Interviewer: What is the target?

Designer: It is a response regulator from the Rhizobium/Agrobacterium group, with CheY-like receiver, AAA-type ATPase and DNA-binding domains, though our sequence may cover just one domain. The site is largely helical and rich in glutamates. The structures are all models, and every verdict on binding is a computed prediction rather than a measurement.

Interviewer: The target sequence is: MPTILILEDEPFIALDIETVLEECGQRSFVTLSTGSDALSWLKENSPSAAIVDPRLSDGVCTAVARHLVDSDIPFIVYSGETESVSELEPAFAEGHLLMKPASPEQLVEAVETALYGSDRRRKSGT

The starting binder, a nanobody, is: QVQLVESGGGLVQAGGSLRLSCAASGFTFRLNKMYWYRQAPGKEREWVAAIYAVLLYTEYADSVKGRFTISRDNAKNTVYLQMNSLKPEDTAVYYCYVNLYGDYWGQGTQVTVSA

Modelled complex:
């Protein structure tokens, strides 16, 4: 079962994401609300994909984005803002941008894209 | 409650074709990746094909690649398996599968390929 890291500090938004993941059979996920907690977790764990709000209560999660890129972990930048965080940290440009609010279909599409890419790198298939 | 009902199995000569259907209900079909498995007599159940919910990407076991095509119709809550160039070793019970809150299997449909 692939594990999805959810980095989101707004409780209702986090619940919406979790509800969609459960509805599409993605039952293995970890939800964290600060960049520092996410970095601590990432030192000991490797998720198959991440959904990241770039701006959290403890600031822009630049170190998380850099870690995800360096570790070749696909991620979704789930943002409510029109301003590009990629100007602050280029690693965010390596993620798949998804604007809040997303429909369940848009969330599933983004997650499928991330997980499909991970599967291709681990084994051949179409 | 989750229900998966397979149909379309039967007896066919080697080299022939069959199309299997799986009618799904009791869950949000359009958001769920769907799978076909099969089980030959005396063997373990094995994965055959999968199709993604939204991207519609497909994956196949090596033994069927190029001969089988999985597809879905979200309006009808139905997943299909088109089986071409059938061989006797394709003889099995074919199962529709979804991973939701657990493993959910259909009752299966028998495919028999005669030499």
């Amino acid at each position: 079962m692939p594990t999805i890291l959810i980095l989101e500090d707004e409780p209702f938004i986090a619940l919406d994401i979790e509800t969609v993941l459960e509805e599409c059979g993605q039952r293995s996920f970890v939800t964290l609300s600060t960049g520092s907690d996410a970095l601590s977790w990432l030192k000991e764990n490797s998720p198959s994909a991440a959904i990241v709000d770039p701006r959290l209560s403890d600031g822009v999660c630049t170190a998380v984005a850099r870690h995800l890129v360096d570790s070749d972990i696909p991620f979704i930048v789930y943002s409510g803002e029109t301003e590009s965080v990629s100007e602050l940290e280029p690693a965010f440009a390596e993620g798949h941008l998804l604007m809040k609010p997303a429909s369940p279909e848009q969330l599933v599409e983004a997650v499928e894209t991330a997980l499909y890419g991970s599967d291709r790198r681990r084994k051949s298939g179409t | 409650q989750v229900q998966l009902v397979e149909s379309g199995g039967g007896l066919v000569q080697a080299g022939g074709s069959l199309r299997l259907s799986c009618a799904a209900s009791g869950f949000t079909f359009r958001l769920n990746k769907m799978y076909w498995y099969r089980q030959a007599p005396g063997k373990e159940r094995e994965w055959v094909a999968a199709i993604y919910a939204v991207l519609l990407y497909t994956e196949y076991a090596d033994s069927v690649k190029g001969r089988f095509t999985i597809s879905r119709d979200n309006a009808k809550n139905t997943v299909y398996l088109q089986m071409n160039s059938l061989k006797p070793e394709d003889t099995a019970v074919y199962y529709c599968y979804v991973n939701l809150y657990g493993d959910y299997w259909g009752q299966g449909t028998q495919v028999t390929v005669s030499a």

Where do they meet?

Designer: Numbering each chain sequentially, without an antibody scheme, the binder's CDR1 lies against target E23, C24 and P104 to V108. CDR2 follows the helix from V108 to Y116, and CDR3 reaches R27 in a loop. This design is our template until a variant outperforms it.

Interviewer: Take T28D in CDR1. The binder's threonine touches target E23 and hydrogen-bonds to it.

Designer: The modelled interface deteriorates sharply, with no reliable placement for the nanobody. Aspartate probably trades a hydrogen-bond donor for a negative charge that repels E23.

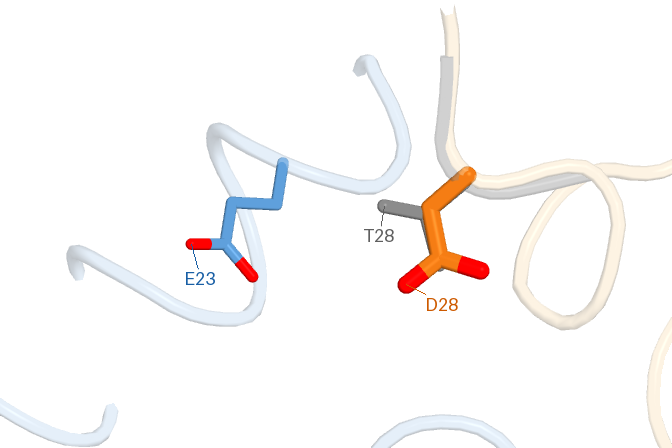
T28D beside target E23, with the old side chain gray, the new one orange and target residues blue. Dashes in these pictures mark polar contacts in a single prediction; the description keeps to bonds found in a majority of the models.

Interviewer: What about Y101S in CDR3, where the tyrosine only grazes target E22 and R27?

Designer: Predicted binding is essentially unchanged, so the template keeps tyrosine. The serine's backbone hydrogen-bonds to R27, and the ring seems to contribute little in this pose.

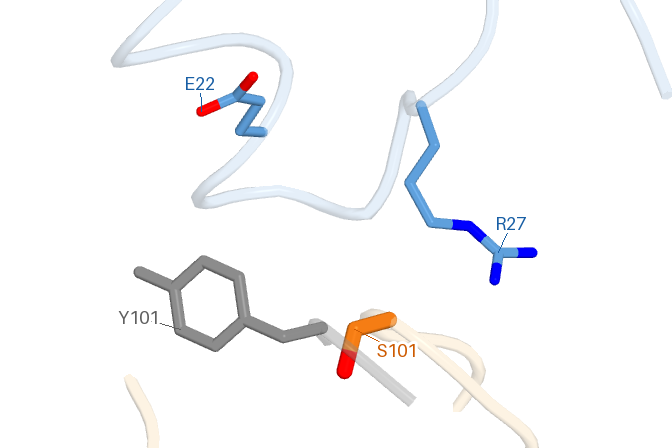
Y101S with target E22 and R27.

Interviewer: In CDR1, N32 rests against target C24 and hydrogen-bonds to the backbone of E23. What does N32V do?

Designer: It gives a better predicted binder and becomes the template. Valine gives up the hydrogen bond but still touches C24, which suggests that a compact nonpolar group suits this spot better than an amide.

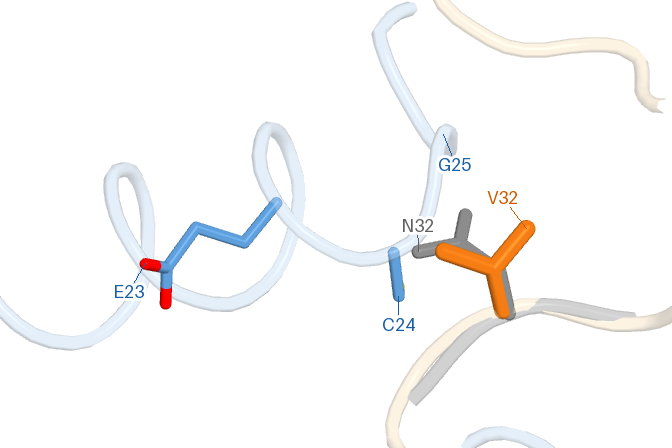
N32V with target E23, C24 and G25.

Interviewer: And V54H in CDR2? The valine contacts target V108 and E109, and its backbone bonds to E112.

Designer: By the model, that variant is much less likely to bind, and its position is uncertain. A larger, more polar ring may not fit where valine sits against the helix.

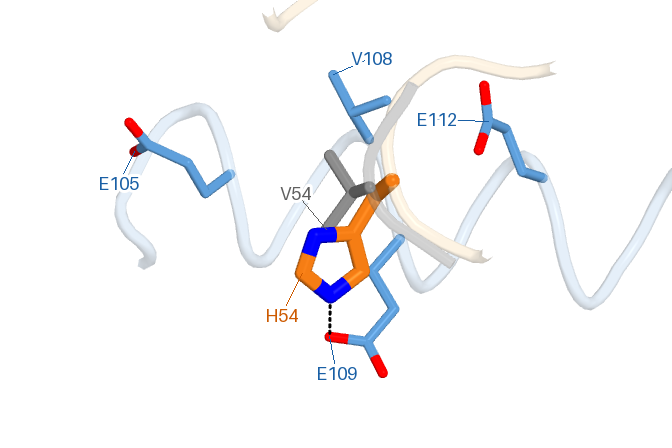
V54H with target E105, V108, E109 and E112.

Interviewer: How does V32Y fare, replacing the valine that touches target C24?

Designer: It is a far poorer predicted binder, with no convincing docked arrangement. Tyrosine is probably too bulky for the space beside C24.

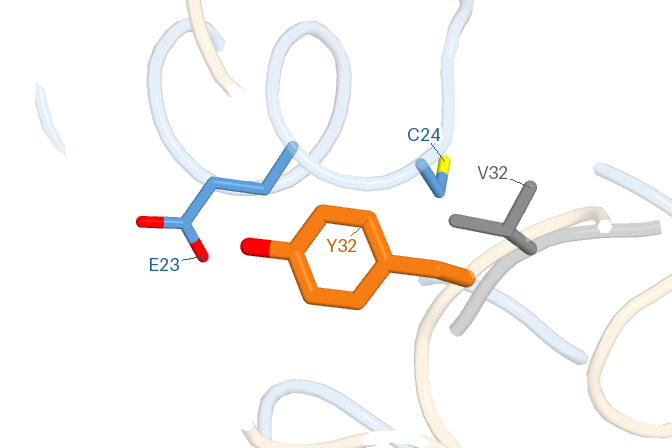
V32Y with target E23 and C24.

Interviewer: In the template, N99 of CDR3 now just brushes target M1 and G25. What happens with N99Y?

Designer: The modelled interface holds about level, and asparagine stays. The ring leans against M1, but contact with the very end of the target chain apparently adds little.

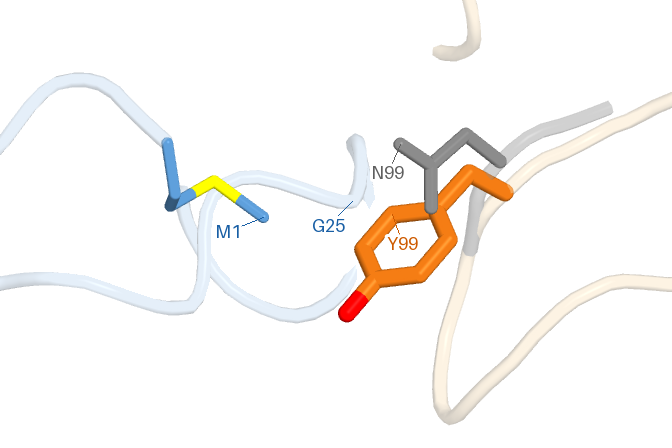
N99Y with target M1 and G25.

Interviewer: L31 in CDR1 touches target E23, P104, E105 and V108. What about L31V?

Designer: Predicted binding falls steeply, and the model cannot settle on a complex. Leucine spans separate stretches of the target, and the shorter valine probably cannot bridge them.

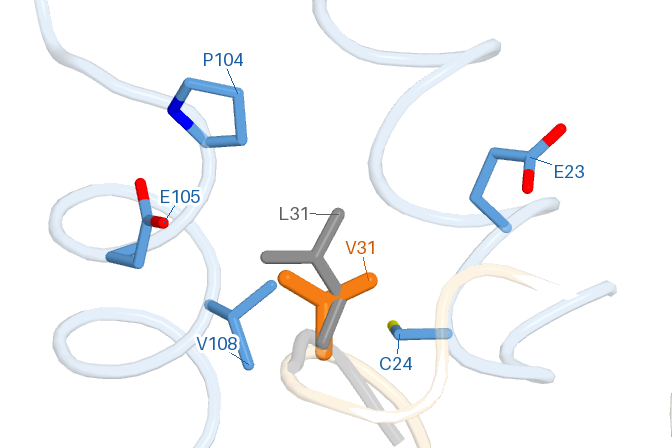
L31V with target E23, C24, P104, E105 and V108.

Interviewer: Y52N changes a CDR2 tyrosine that lies against target E112 and Y116.

Designer: The result is a poorer predicted binder. Asparagine still reaches E112 but loses Y116, so the contact between the aromatic side chains probably matters.

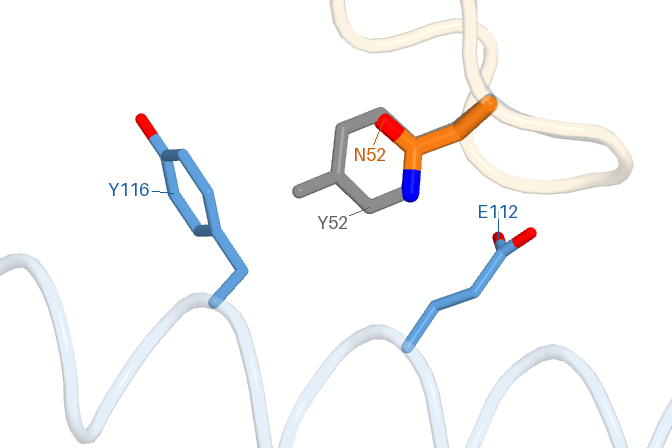
Y52N with target E112 and Y116.

Interviewer: What does L31R do at the leucine between target E23 and the P104 to V108 stretch?

Designer: The modelled interface deteriorates badly, leaving no trustworthy pose. Arginine might seem to suit the nearby glutamates, but P104 and V108 are nonpolar. Together with the valine result, this suggests a need for both reach and hydrophobic character.

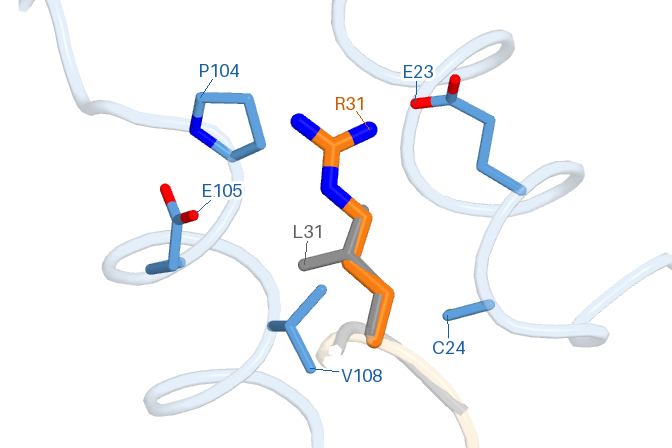
L31R laid onto the earlier design's pose, with target E23, C24, P104, E105 and V108.

Interviewer: And V32T, again at the valine next to target C24?

Designer: It is much less likely to bind, by the model. Threonine keeps the C24 contact and hydrogen-bonds to the E23 backbone, as asparagine did, while binder L31 loses touch with E23. The contacts don't explain so large a drop. Since threonine and valine are similar in shape, I infer that polarity is unwelcome here.

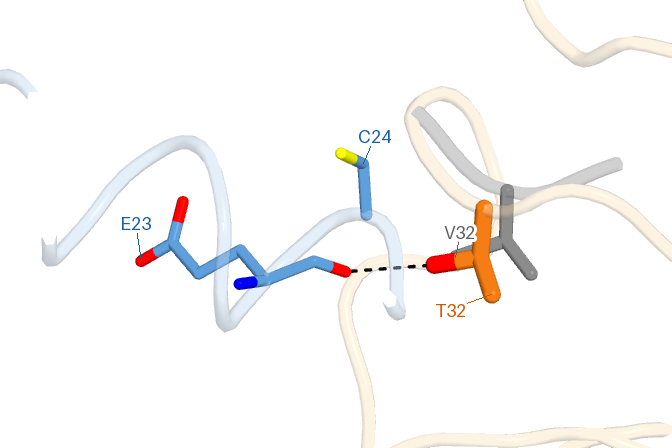
V32T with target E23 and C24.

Interviewer: In CDR3, L100 only skims target E23, C24, G25 and R27. What comes of L100S?

Designer: The modelled interface improves, and this variant becomes the template. Serine hydrogen-bonds to the E23 backbone. Binder N99 now rests against G25, while Y101 contacts E22 and forms a backbone-to-backbone hydrogen bond with it. The smaller residue probably lets CDR3 settle closer. Binder L31 loses E23 here too, so that loss alone is unlikely to explain the V32T result.

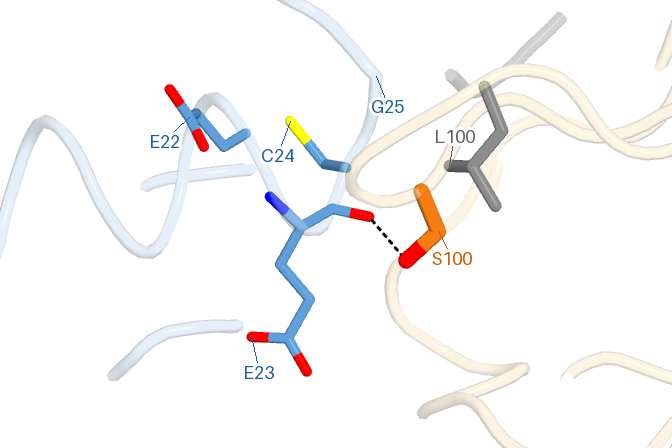
L100S with target E22, E23, C24 and G25.

Interviewer: L55 in CDR2 covers target E109, E112 and T113, with a backbone hydrogen bond to E112. What about L55A?

Designer: Alanine makes a much poorer predicted binder, which the model cannot place with confidence. A methyl group probably covers too little of the helix.

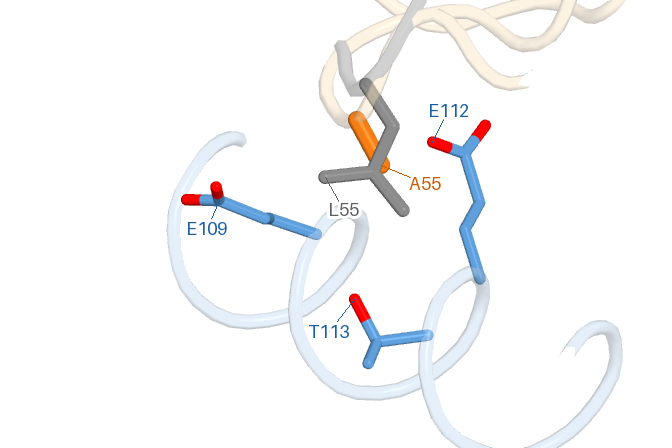
L55A with target E109, E112 and T113.

Interviewer: D103 in CDR3 forms a salt bridge with target R27. How does D103Q fare?

Designer: Predicted binding drops heavily, and no dependable complex emerges. Glutamine can hydrogen-bond but is neutral, so the lost charge pairing is the likely cause.

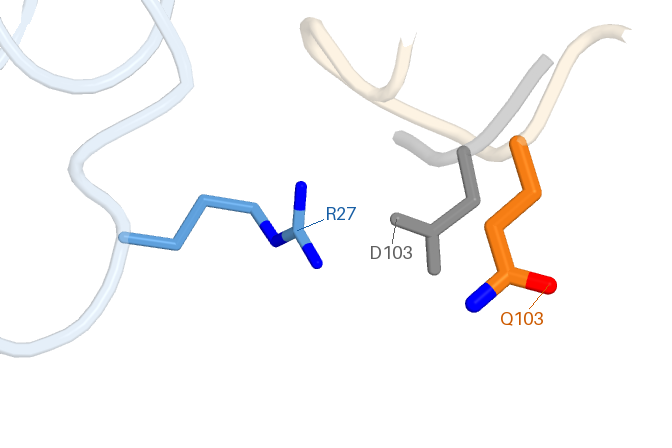
D103Q with target R27.

Interviewer: Consider A53T in CDR2, where the alanine's backbone hydrogen-bonds to target E112.

Designer: The model finds it far less likely to bind and gives no firm pose. Threonine has the same backbone donor, so its branched side chain may crowd the loop and disturb the approach to E112.

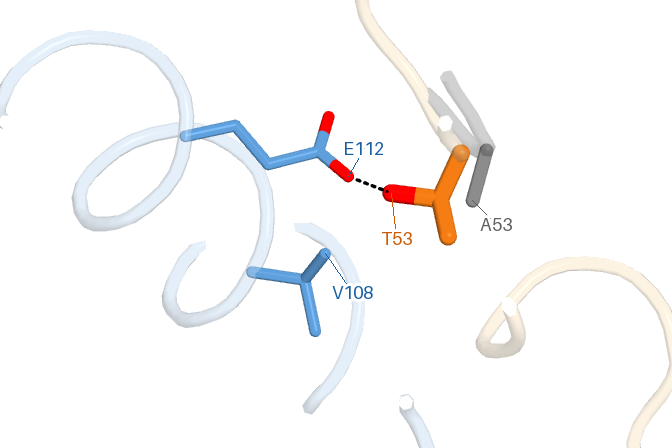
A53T with target V108 and E112.

Interviewer: What does L55Y do to the leucine's fit against target E109, E112 and T113?

Designer: The modelled interface deteriorates severely, and the docking becomes uncertain. The long, rigid ring probably cannot be accommodated while the backbone stays close to E112.

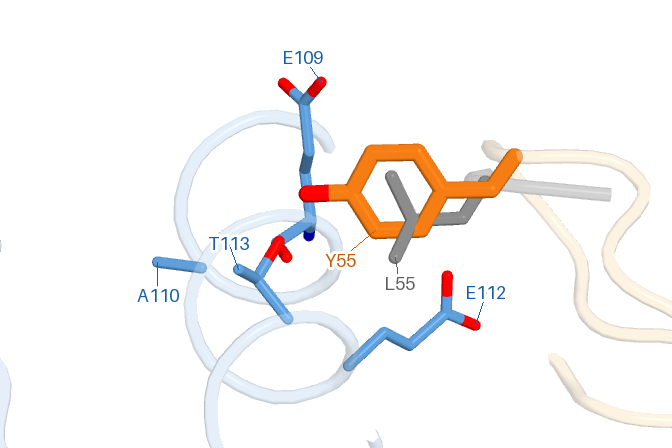
L55Y laid onto the earlier design's pose, with target E109, A110, E112 and T113.

Interviewer: R30 in CDR1 makes a salt bridge with target E105. What about R30F?

Designer: That is a far poorer predicted binder, without a credible pose. Phenylalanine cannot pair with a carboxylate, and it removes a positive charge that presumably suits this acidic surface.

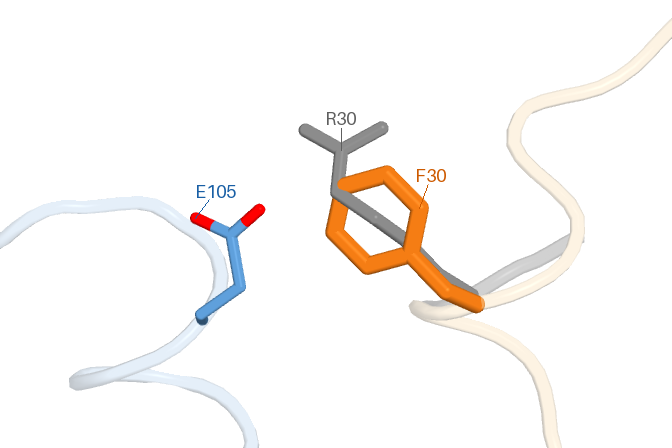
R30F laid onto the earlier design's pose, with target E105.

Interviewer: And L55I, at that same leucine over target E109, E112 and T113?

Designer: It is more likely to bind, by the model, and is carried forward. Isoleucine keeps the contacts with E109 and E112 and the backbone hydrogen bond, but touches Y116 in place of T113. Given the alanine and tyrosine results, the position seems to want a medium-sized aliphatic residue, with branching as a finer adjustment.

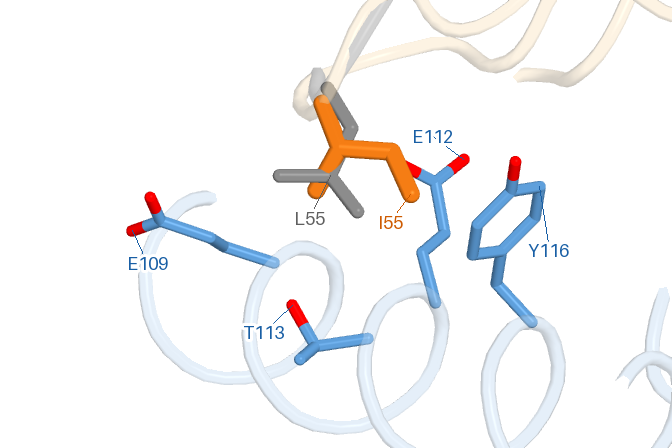
L55I with target E109, E112, T113 and Y116.

Interviewer: Which design comes out best overall?

Designer: The one carrying N32V/L55I/L100S. It is a far better predicted binder than the starting nanobody, and the model is confident of its interface.

Its sequence is: QVQLVESGGGLVQAGGSLRLSCAASGFTFRLVKMYWYRQAPGKEREWVAAIYAVILYTEYADSVKGRFTISRDNAKNTVYLQMNSLKPEDTAVYYCYVNSYGDYWGQGTQVTVSA

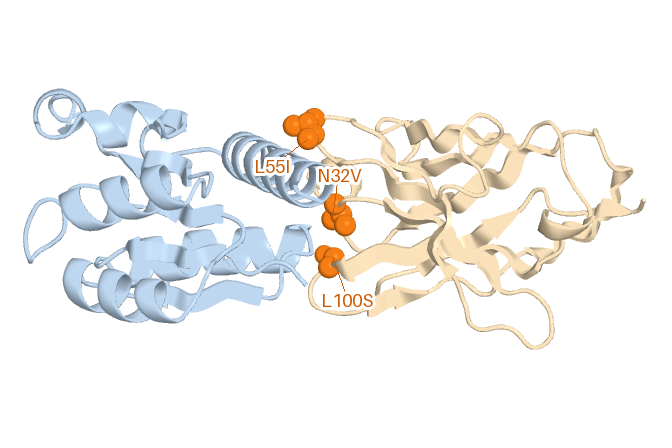
The final complex, with the target pale blue, the binder pale orange and the side chains that differ from the start as orange spheres.

Interviewer: So what does this target want from a binder?

Designer: The predictions favor a close fit along the target's V108 to Y116 helix. The backbone of binder residues 53 to 55 hydrogen-bonds to E112, supported by small A53, compact V54 and aliphatic I55. The binder's Y52 and Y57 lie against target Y116, although Y57 is untested, as is E59, which sits near the like charge of target D119.

In CDR1, they favor a hydrogen-bond donor at 28 for target E23, a positive charge at 30 for E105, leucine at 31 against P104 and E105, and a small nonpolar residue at 32, even though V32 makes no clear target contact in the final model. In CDR3, they favor a small polar residue at 100 to meet the E23 backbone and a negative charge at 103 for R27. Positions 99 and 101 each tolerate the substitution tried, but those results predate L100S and their closer contacts.

The changes to avoid, by the model, are an acid facing target E23, the loss of either salt bridge or of the ring at binder position 52, extra bulk at 32, 53 or 54, polarity at 32, a shorter or charged residue at 31, and anything much smaller or larger than isoleucine at 55.